# Minibinder mutations against endonuclease III-like protein 1

Endonuclease III-like protein 1 is a DNA repair enzyme that removes oxidized bases. The target is a chordate sequence, possibly only one domain of the protein, and the binder is an 89-residue minibinder.

Target: ALPLGTPPPPAERRTAQGHRDLPPAQEPGAERPRAAPWQPRRWRQQLERIRHMRSRRDAPVDRMGVQTCCDSGAAPQVMRYQVLLSLMLSSQTKDEVTSAAMQRLRQRGLTVDSILQMDDATLGQIIYPVGFWRTKVKYIKQTTAILKEQYGGDIPSTVEELVKLPGVGPKMAHLAMHIAWNRVTGISVDTHVHRITNRLKWVKKETKSPEETRLALEDWLPRDLWKEINWLLVGFGQQTCLPVNPRCGECLNRDICPAAKRR

Starting binder: DLLALFRGATKRSARRVIRRLEEKLAALQAAGDGSTKDRQDMIRDQIEFLKNGIAEPPTEQFQQDFSYEFYENARKLFSDEELRELMRQ

The predicted pose of the binder on its target:
Amino acid sequence: ALPLGTPPPPAERRTAQGHRDLPPAQEPGAERPRAAPWQPRRWRQQLERIRHMRSRRDAPVDRMGVQTCCDSGAAPQVMRYQVLLSLMLSSQTKDEVTSAAMQRLRQRGLTVDSILQMDDATLGQIIYPVGFWRTKVKYIKQTTAILKEQYGGDIPSTVEELVKLPGVGPKMAHLAMHIAWNRVTGISVDTHVHRITNRLKWVKKETKSPEETRLALEDWLPRDLWKEINWLLVGFGQQTCLPVNPRCGECLNRDICPAAKRR
Amino acid sequence: DLLALFRGATKRSARRVIRRLEEKLAALQAAGDGSTKDRQDMIRDQIEFLKNGIAEPPTEQFQQDFSYEFYENARKLFSDEELRELMRQ
């Protein structure tokens, strides 16, 4: 899975403008009745301690990002296309293989039009040995044709539309929104995020997959934190909350972490 | 649970899936029907993915990513019943 390559900006807490000046009746059907939503105990404190431990930005995830594969001098819609293409190539493929393929494509002027003009065999040769390259040639050509015909050569700006593109699933769509459009539409959950959030009990019940974990986290985690949480937890999992023999002695959360008490 | 079988996957179970995929590919090639080109390419890609995966030295991160990707890709080509059969120890 691709980590987010750049740290997000500091979280901003923008209220919808506390509106004591306005009667509450102007929002028709705005709120459904709710019981107090479940939230993990001490989650804010745990998050702040993770931020502190991650403040040096020295984990492997801090050095990686799909943005490094793109032509930074290109027009915005060309850059967005290159982000989507990079994400499509990156699935089931090592980062260095994806990067090399993108470099070869960019050497030929990577645009919607150049891909459409290229025959399938040539595209395949250029991206080889990207994982699933035969299938990806088909998806890339089909998706690129849709972008030209229906989106004016740009990529869609919603998850709903992105997931309808051949070869683009929900995880890729959320990454494309984040990276290409700088919009956070979902939490990116890899094996680190999955493991750590289950260890901290940030999920009401233990989850069995990263996708189940994503849905569980989105139920309660404030949206203004969705951009930051993947980057924080991936790095934390790479340095401290390891899959095997986590370094709980060095973890600032050891006294308030449900999993640490088993030492 | 079907995903759990893939998390326990061995080179042996991956090899069984490879052999079944090679049989499917051979059958499609023998039929000589050009309309199956996309299916054949999907099968060739999956065979390459599996062969590369069993050749790699395992790390914990690689093993988790491989098992999940193996599961997701296999579901595109096999029924759940077939996968339980192929993945049994």

The target site combines loop residues Gln92, Lys94 and Phe132 with helical residues Trp133, Arg134, Thr135 and Lys138. The binder faces it mainly with helices 3 and 4. Below, residues numbered above 89 belong to the target and all others to the binder.

All structures and binding effects described here are computed, not measured. Each design is built from, and compared with, the best so far, called the working design.

## Asp38Glu/Glu48Arg

The predicted effect of this pair is strongly negative, and no reliable pose emerges. In the starting helix 3, Asp38 forms a salt bridge with the target's Lys138, and Glu48 with Arg134. Arginine at 48 probably turns attraction into repulsion, although the longer acid at 38 may contribute.

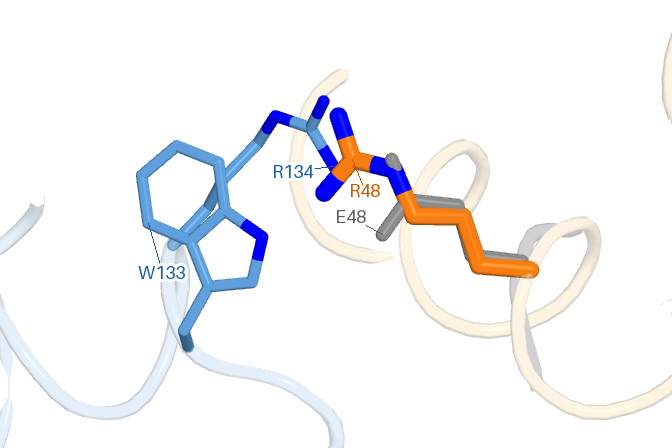
Glu48Arg on the earlier pose near Trp133 and Arg134, with the old side chain gray, the new one orange and target residues blue. In every panel, a dashed line is a polar contact in that particular model; the discussion ignores those that don't recur across predictions.

## Gln46Leu/Gln64Glu

With these mutations, the modelled interaction gets stronger. Leu46 in helix 3 lies against the target's Phe132, as glutamine did, and a nonpolar side chain plausibly suits that ring better. Position 64 in helix 4 has no lasting contact before or after. Phe49 now also reaches Gln92, while Asn73 loses its hydrogen bond to it. Both mutations enter the working design.

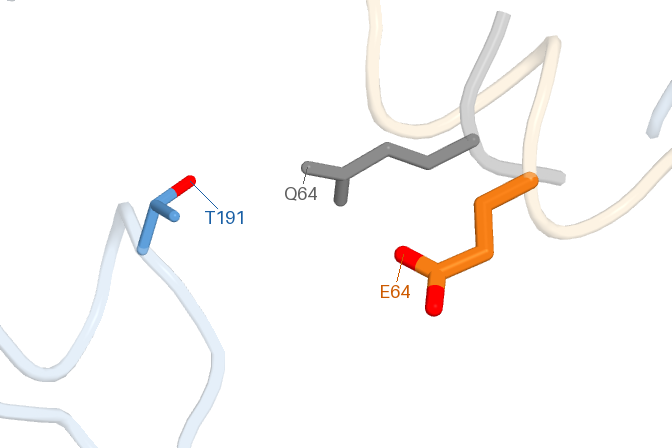
Gln64Glu near the target's Thr191.

## Asp41Gln/Glu56Val

This design is far less likely to bind, by the model, and its placement is uncertain. Both mutations remove acids from helix 3: Asp41 rested against Arg134, and Glu56 paired with Lys94. Losing negative charge opposite a basic surface is a likely cause.

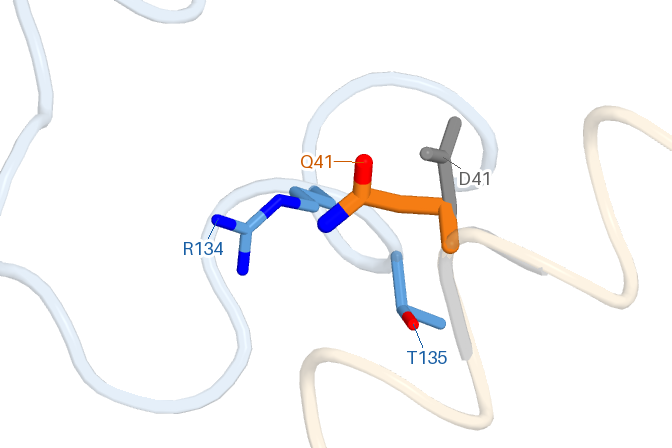
Asp41Gln on the earlier pose, beside Arg134 and Thr135.

## Phe49Tyr/Glu69Val

Predicted affinity is essentially unchanged. Tyr49 keeps the contact with Phe132 but gives up Gln92, while Val69 in helix 4 retains Gln92 and adds Phe132. The binder's Tyr68 also gains packing and a hydrogen bond with His194. The new contacts bring no net benefit, and the working design stays.

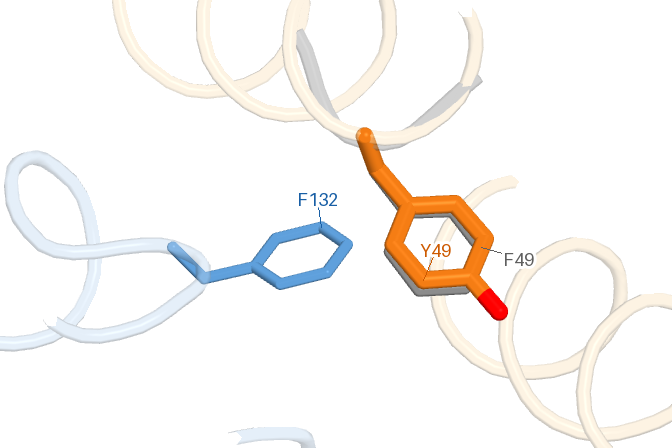
Phe49Tyr beside Phe132, with the old binder laid onto the new pose.

## Asp38Ser/Arg44Gln/Glu48Ala/Phe49Val

Here the modelled interaction gets much weaker, with no dependable pose. The mutations remove the acids paired with Lys138 and Arg134, replace the arginine lying against Arg134, and shrink the side chain covering Gln92 and Phe132. Any of these helix 3 losses could matter.

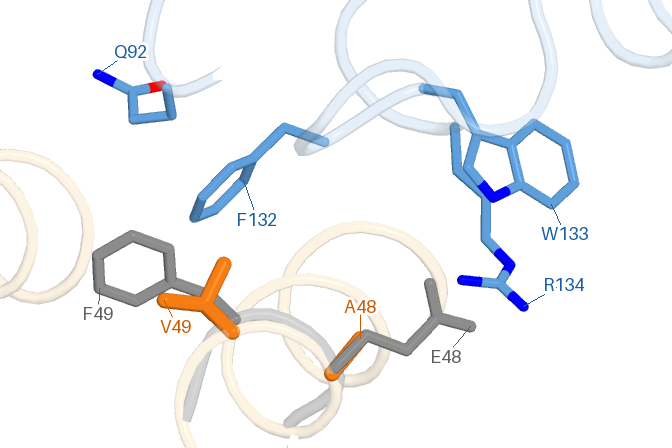
Phe49Val and Glu48Ala on the earlier pose, near Gln92, Phe132, Trp133 and Arg134.

## Asp38Glu/Glu48Phe

Predicted affinity is much lower for this pair. Glu38 still bridges to Lys138, and Glu56 gains packing on Lys94. Phe48 trades the salt bridge with Arg134 for contact with Tyr128, Pro129 and Trp133. Aromatic packing seems a poor substitute for that charge pair, though a cost from Glu38 cannot be excluded.

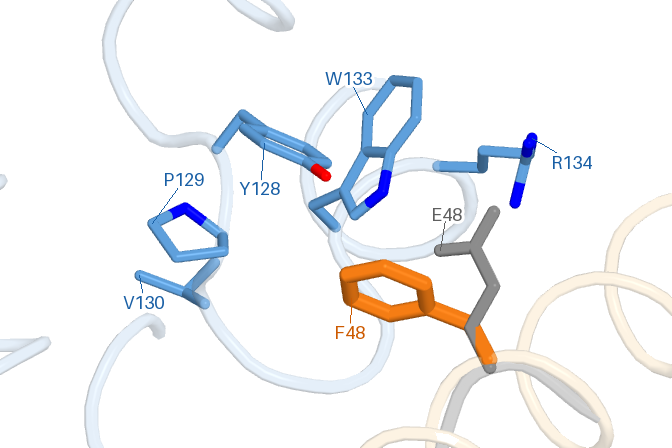
Glu48Phe among Tyr128, Pro129, Trp133 and Arg134, with the old binder laid onto the new pose.

## Asp38Glu/Asp45Glu

Lengthening both acids has a strongly negative predicted effect and leaves the pose unresolved. Asp45, in helix 3, normally packs against Phe132 and Arg134, forms a salt bridge with Arg134, and hydrogen-bonds to the Thr135 side chain and the backbone of both Arg134 and Thr135. Glutamate preserves charge but may overshoot this close arrangement. Its effect is not separable from that of Glu38.

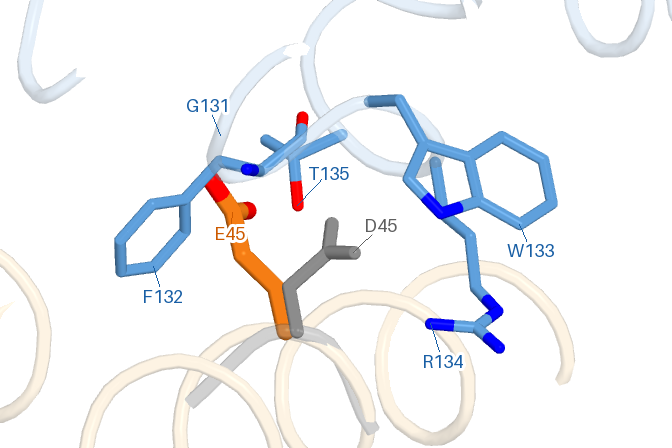
Asp45Glu on the earlier pose, against the target segment Gly131 to Thr135.

## Arg44Ser/Asp45Glu/Phe49Glu/Glu56Asp

By the model, this variant is much less likely to bind, and it finds no clear position. Besides lengthening Asp45, it shortens the side chains facing Arg134 and Lys94 and replaces the ring against Phe132 with an acid. Extra negative charge apparently cannot make up for disturbed fit.

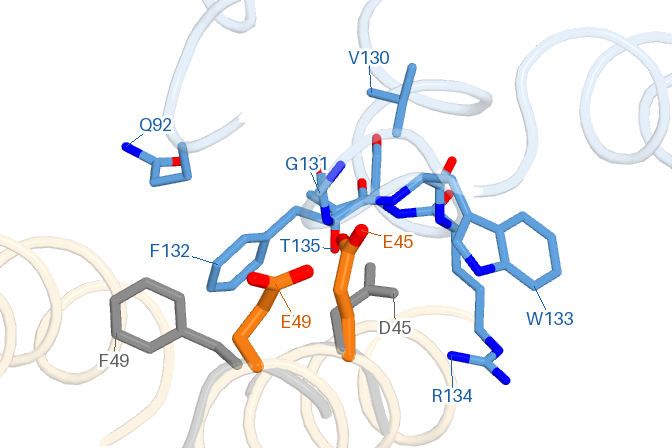
Asp45Glu and Phe49Glu on the earlier pose, near Gln92 and Val130 to Thr135.

## Asp41Glu/Lys76Ile

The modelled interaction becomes far weaker, and the pose is unreliable. Asp41 lay against Arg134, whereas Lys76 in helix 4 had no persistent target contact. Position 41 may need a short side chain, but an indirect effect of Ile76 is also possible.

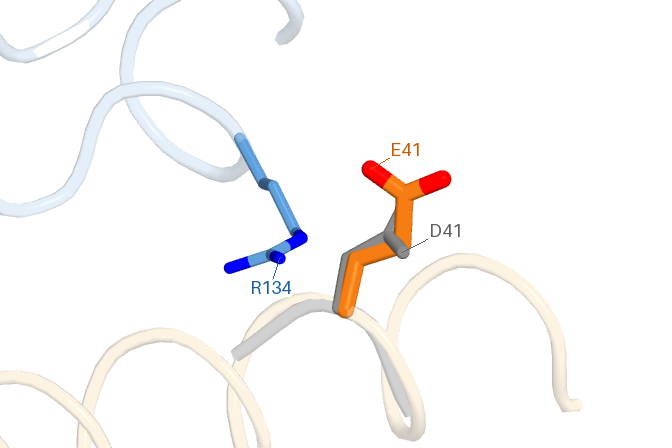
Asp41Glu on the earlier pose, next to Arg134.

## Asp45Asn/Glu69Asn

These mutations lower predicted affinity sharply, leaving no convincing complex. Asparagine is about the size of Asp45, but it cannot form the salt bridge with Arg134, and it swaps a hydrogen-bond acceptor for a donor. Size alone therefore seems insufficient, although Glu69, which touched Gln92, changes too.

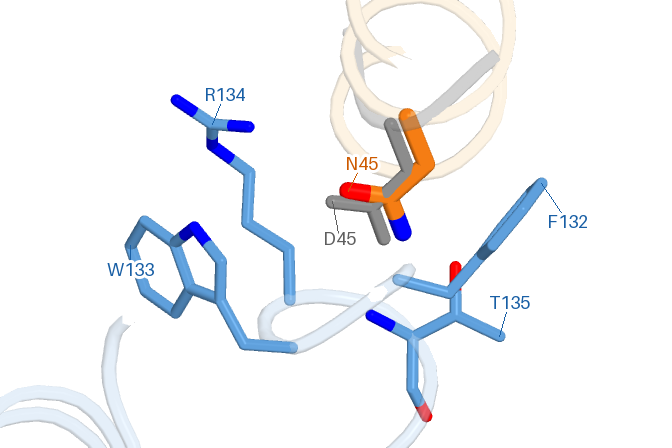
Asp45Asn on the earlier pose, facing Phe132 to Thr135.

## Arg44Gln/Asp45Phe

The predicted effect is heavily negative, and the model cannot place the binder with confidence. Both original residues contacted Arg134. Phenylalanine probably crowds the site of Asp45 while offering none of its hydrogen bonds; the contribution of Gln44 is unknown.

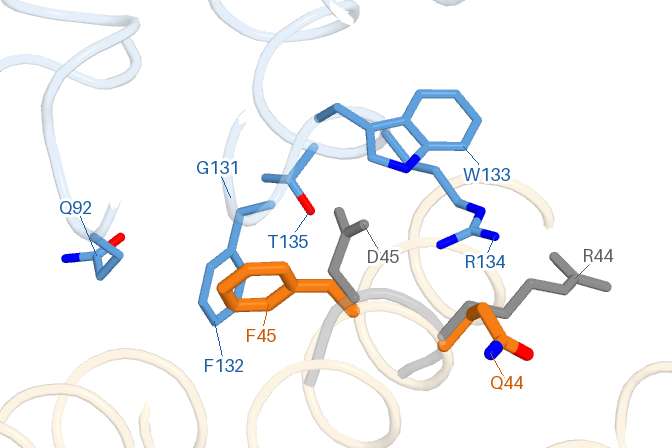
Asp45Phe and Arg44Gln on the earlier pose, near Gln92 and Gly131 to Thr135.

## Glu56Ile/Glu69Tyr

Predicted affinity is lower with this pair. Tyr69 touches Gln92 as glutamate did, but Ile56 loses the salt bridge to Lys94 and finds no stable replacement. That lost charge pair is the likelier explanation.

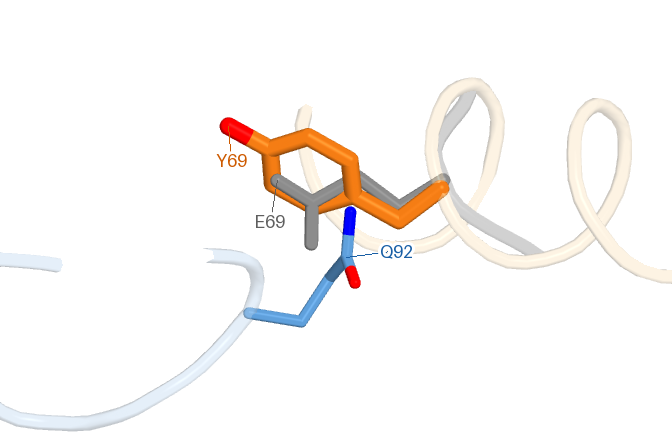
Glu69Tyr beside Gln92, with the old binder laid onto the new pose.

## Asp38Trp/Asp41Trp

The double tryptophan variant is far less likely to bind in the model, which yields no trustworthy pose. Large neutral rings replace small acids against Lys138 and Arg134, presumably combining steric crowding with lost electrostatic attraction.

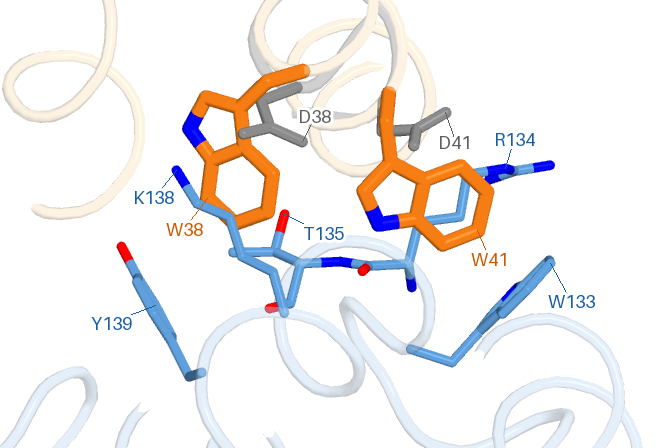
Asp38Trp and Asp41Trp on the earlier pose, near Arg134, Thr135, Lys138 and Tyr139.

## Arg44Met/Glu48Asp

This time the modelled interaction gets stronger. Met44 lies along the target's Arg134 as arginine did, plausibly keeping the packing without the like-charge repulsion. The shorter Asp48 preserves its salt bridge to Arg134, and the binder's Asp65 gains contact with Thr191. Neither mutation can be credited alone, and both join the working design.

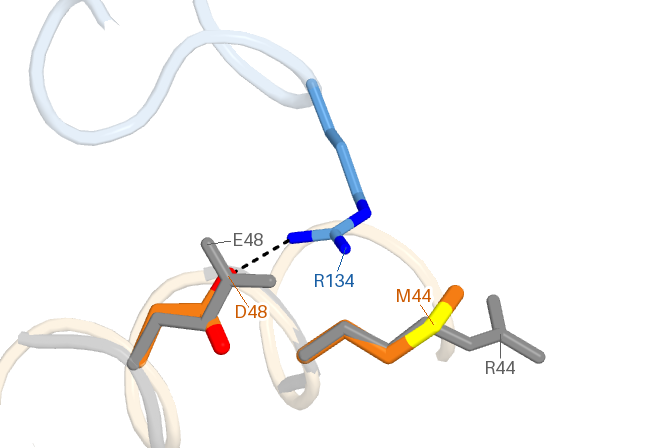
Glu48Asp and Arg44Met around Arg134, with the old binder laid onto the new pose.

## Met42Gln/Pro57Ala/Gln61Arg/Glu69Lys

The predicted effect of these four mutations is positive, and the pose shifts. Gln42 in helix 3 only grazes Thr135, and Lys69 only grazes Gln92, where their predecessors packed. In the loop after helix 3, Arg61 loses the contact with Pro243, and position 57 remains without a steady partner. Leu46 leaves Phe132, and Asp65 loses its packing and hydrogen bond with Thr191. These contacts do not explain the gain. All four mutations are carried forward.

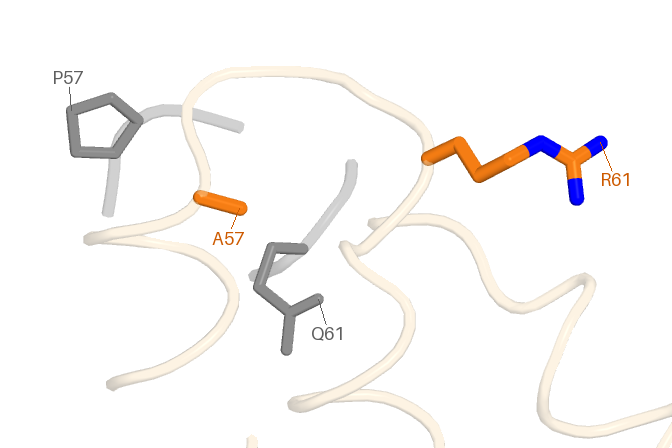
Gln61Arg and Pro57Ala, with the old binder laid onto the new pose and no target residue close enough to draw.

## Met44Gln/Asp45Gln

Predicted affinity falls steeply, and no well-defined pose remains. Gln44 replaces a nonpolar contact with Arg134, while Gln45 is both longer than aspartate and uncharged. Disruption of the Asp45 network is the probable cause, so the working design is retained.

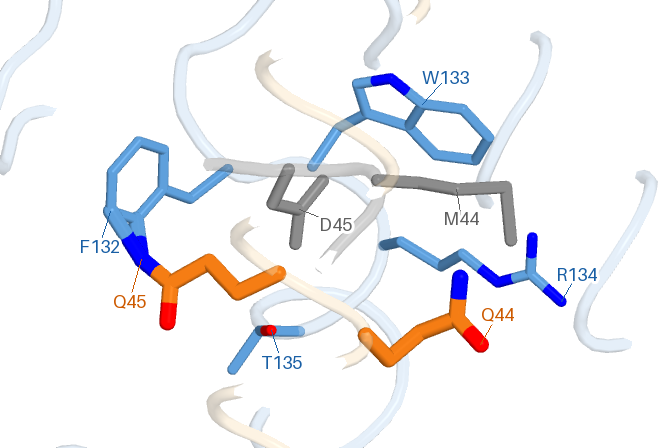
Asp45Gln and Met44Gln near Phe132, Trp133, Arg134 and Thr135.

## The resulting design and what the site favors

The best design carries Met42Gln/Arg44Met/Gln46Leu/Glu48Asp/Pro57Ala/Gln61Arg/Gln64Glu/Glu69Lys. It is predicted to bind far better than the starting binder, with a confidently modelled interface.

Final binder: DLLALFRGATKRSARRVIRRLEEKLAALQAAGDGSTKDRQDQIMDLIDFLKNGIAEAPTERFQEDFSYKFYENARKLFSDEELRELMRQ

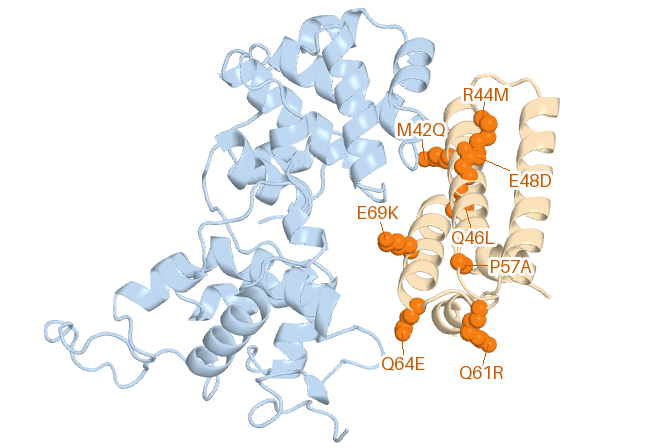
The final complex, with the target pale blue, the binder pale orange and side chains that differ from the start as orange spheres.

The predictions favor an acidic face on helix 3, matched in length as well as charge to the target's basic residues. Asp45 is central, engaging Arg134 and Thr135: every design replacing it fares far worse, though always alongside other mutations. Around it, the model favors aspartate at 38 against Lys138, aspartate at 41 and an acid at 48 against Arg134, and glutamate at 56 against Lys94.

Neutral side chains complete the interface. Methionine at 44 suits the flank of Arg134, and an aromatic ring at 49, phenylalanine or apparently tyrosine, covers Phe132. In helix 4, Asn73 touches Phe132 and hydrogen-bonds to Gln92, while position 69 appears tolerant.

The predictions argue against neutralizing or reversing the helix 3 acids, lengthening those at 38, 41 and 45, or exchanging salt bridges for bulky hydrophobic residues.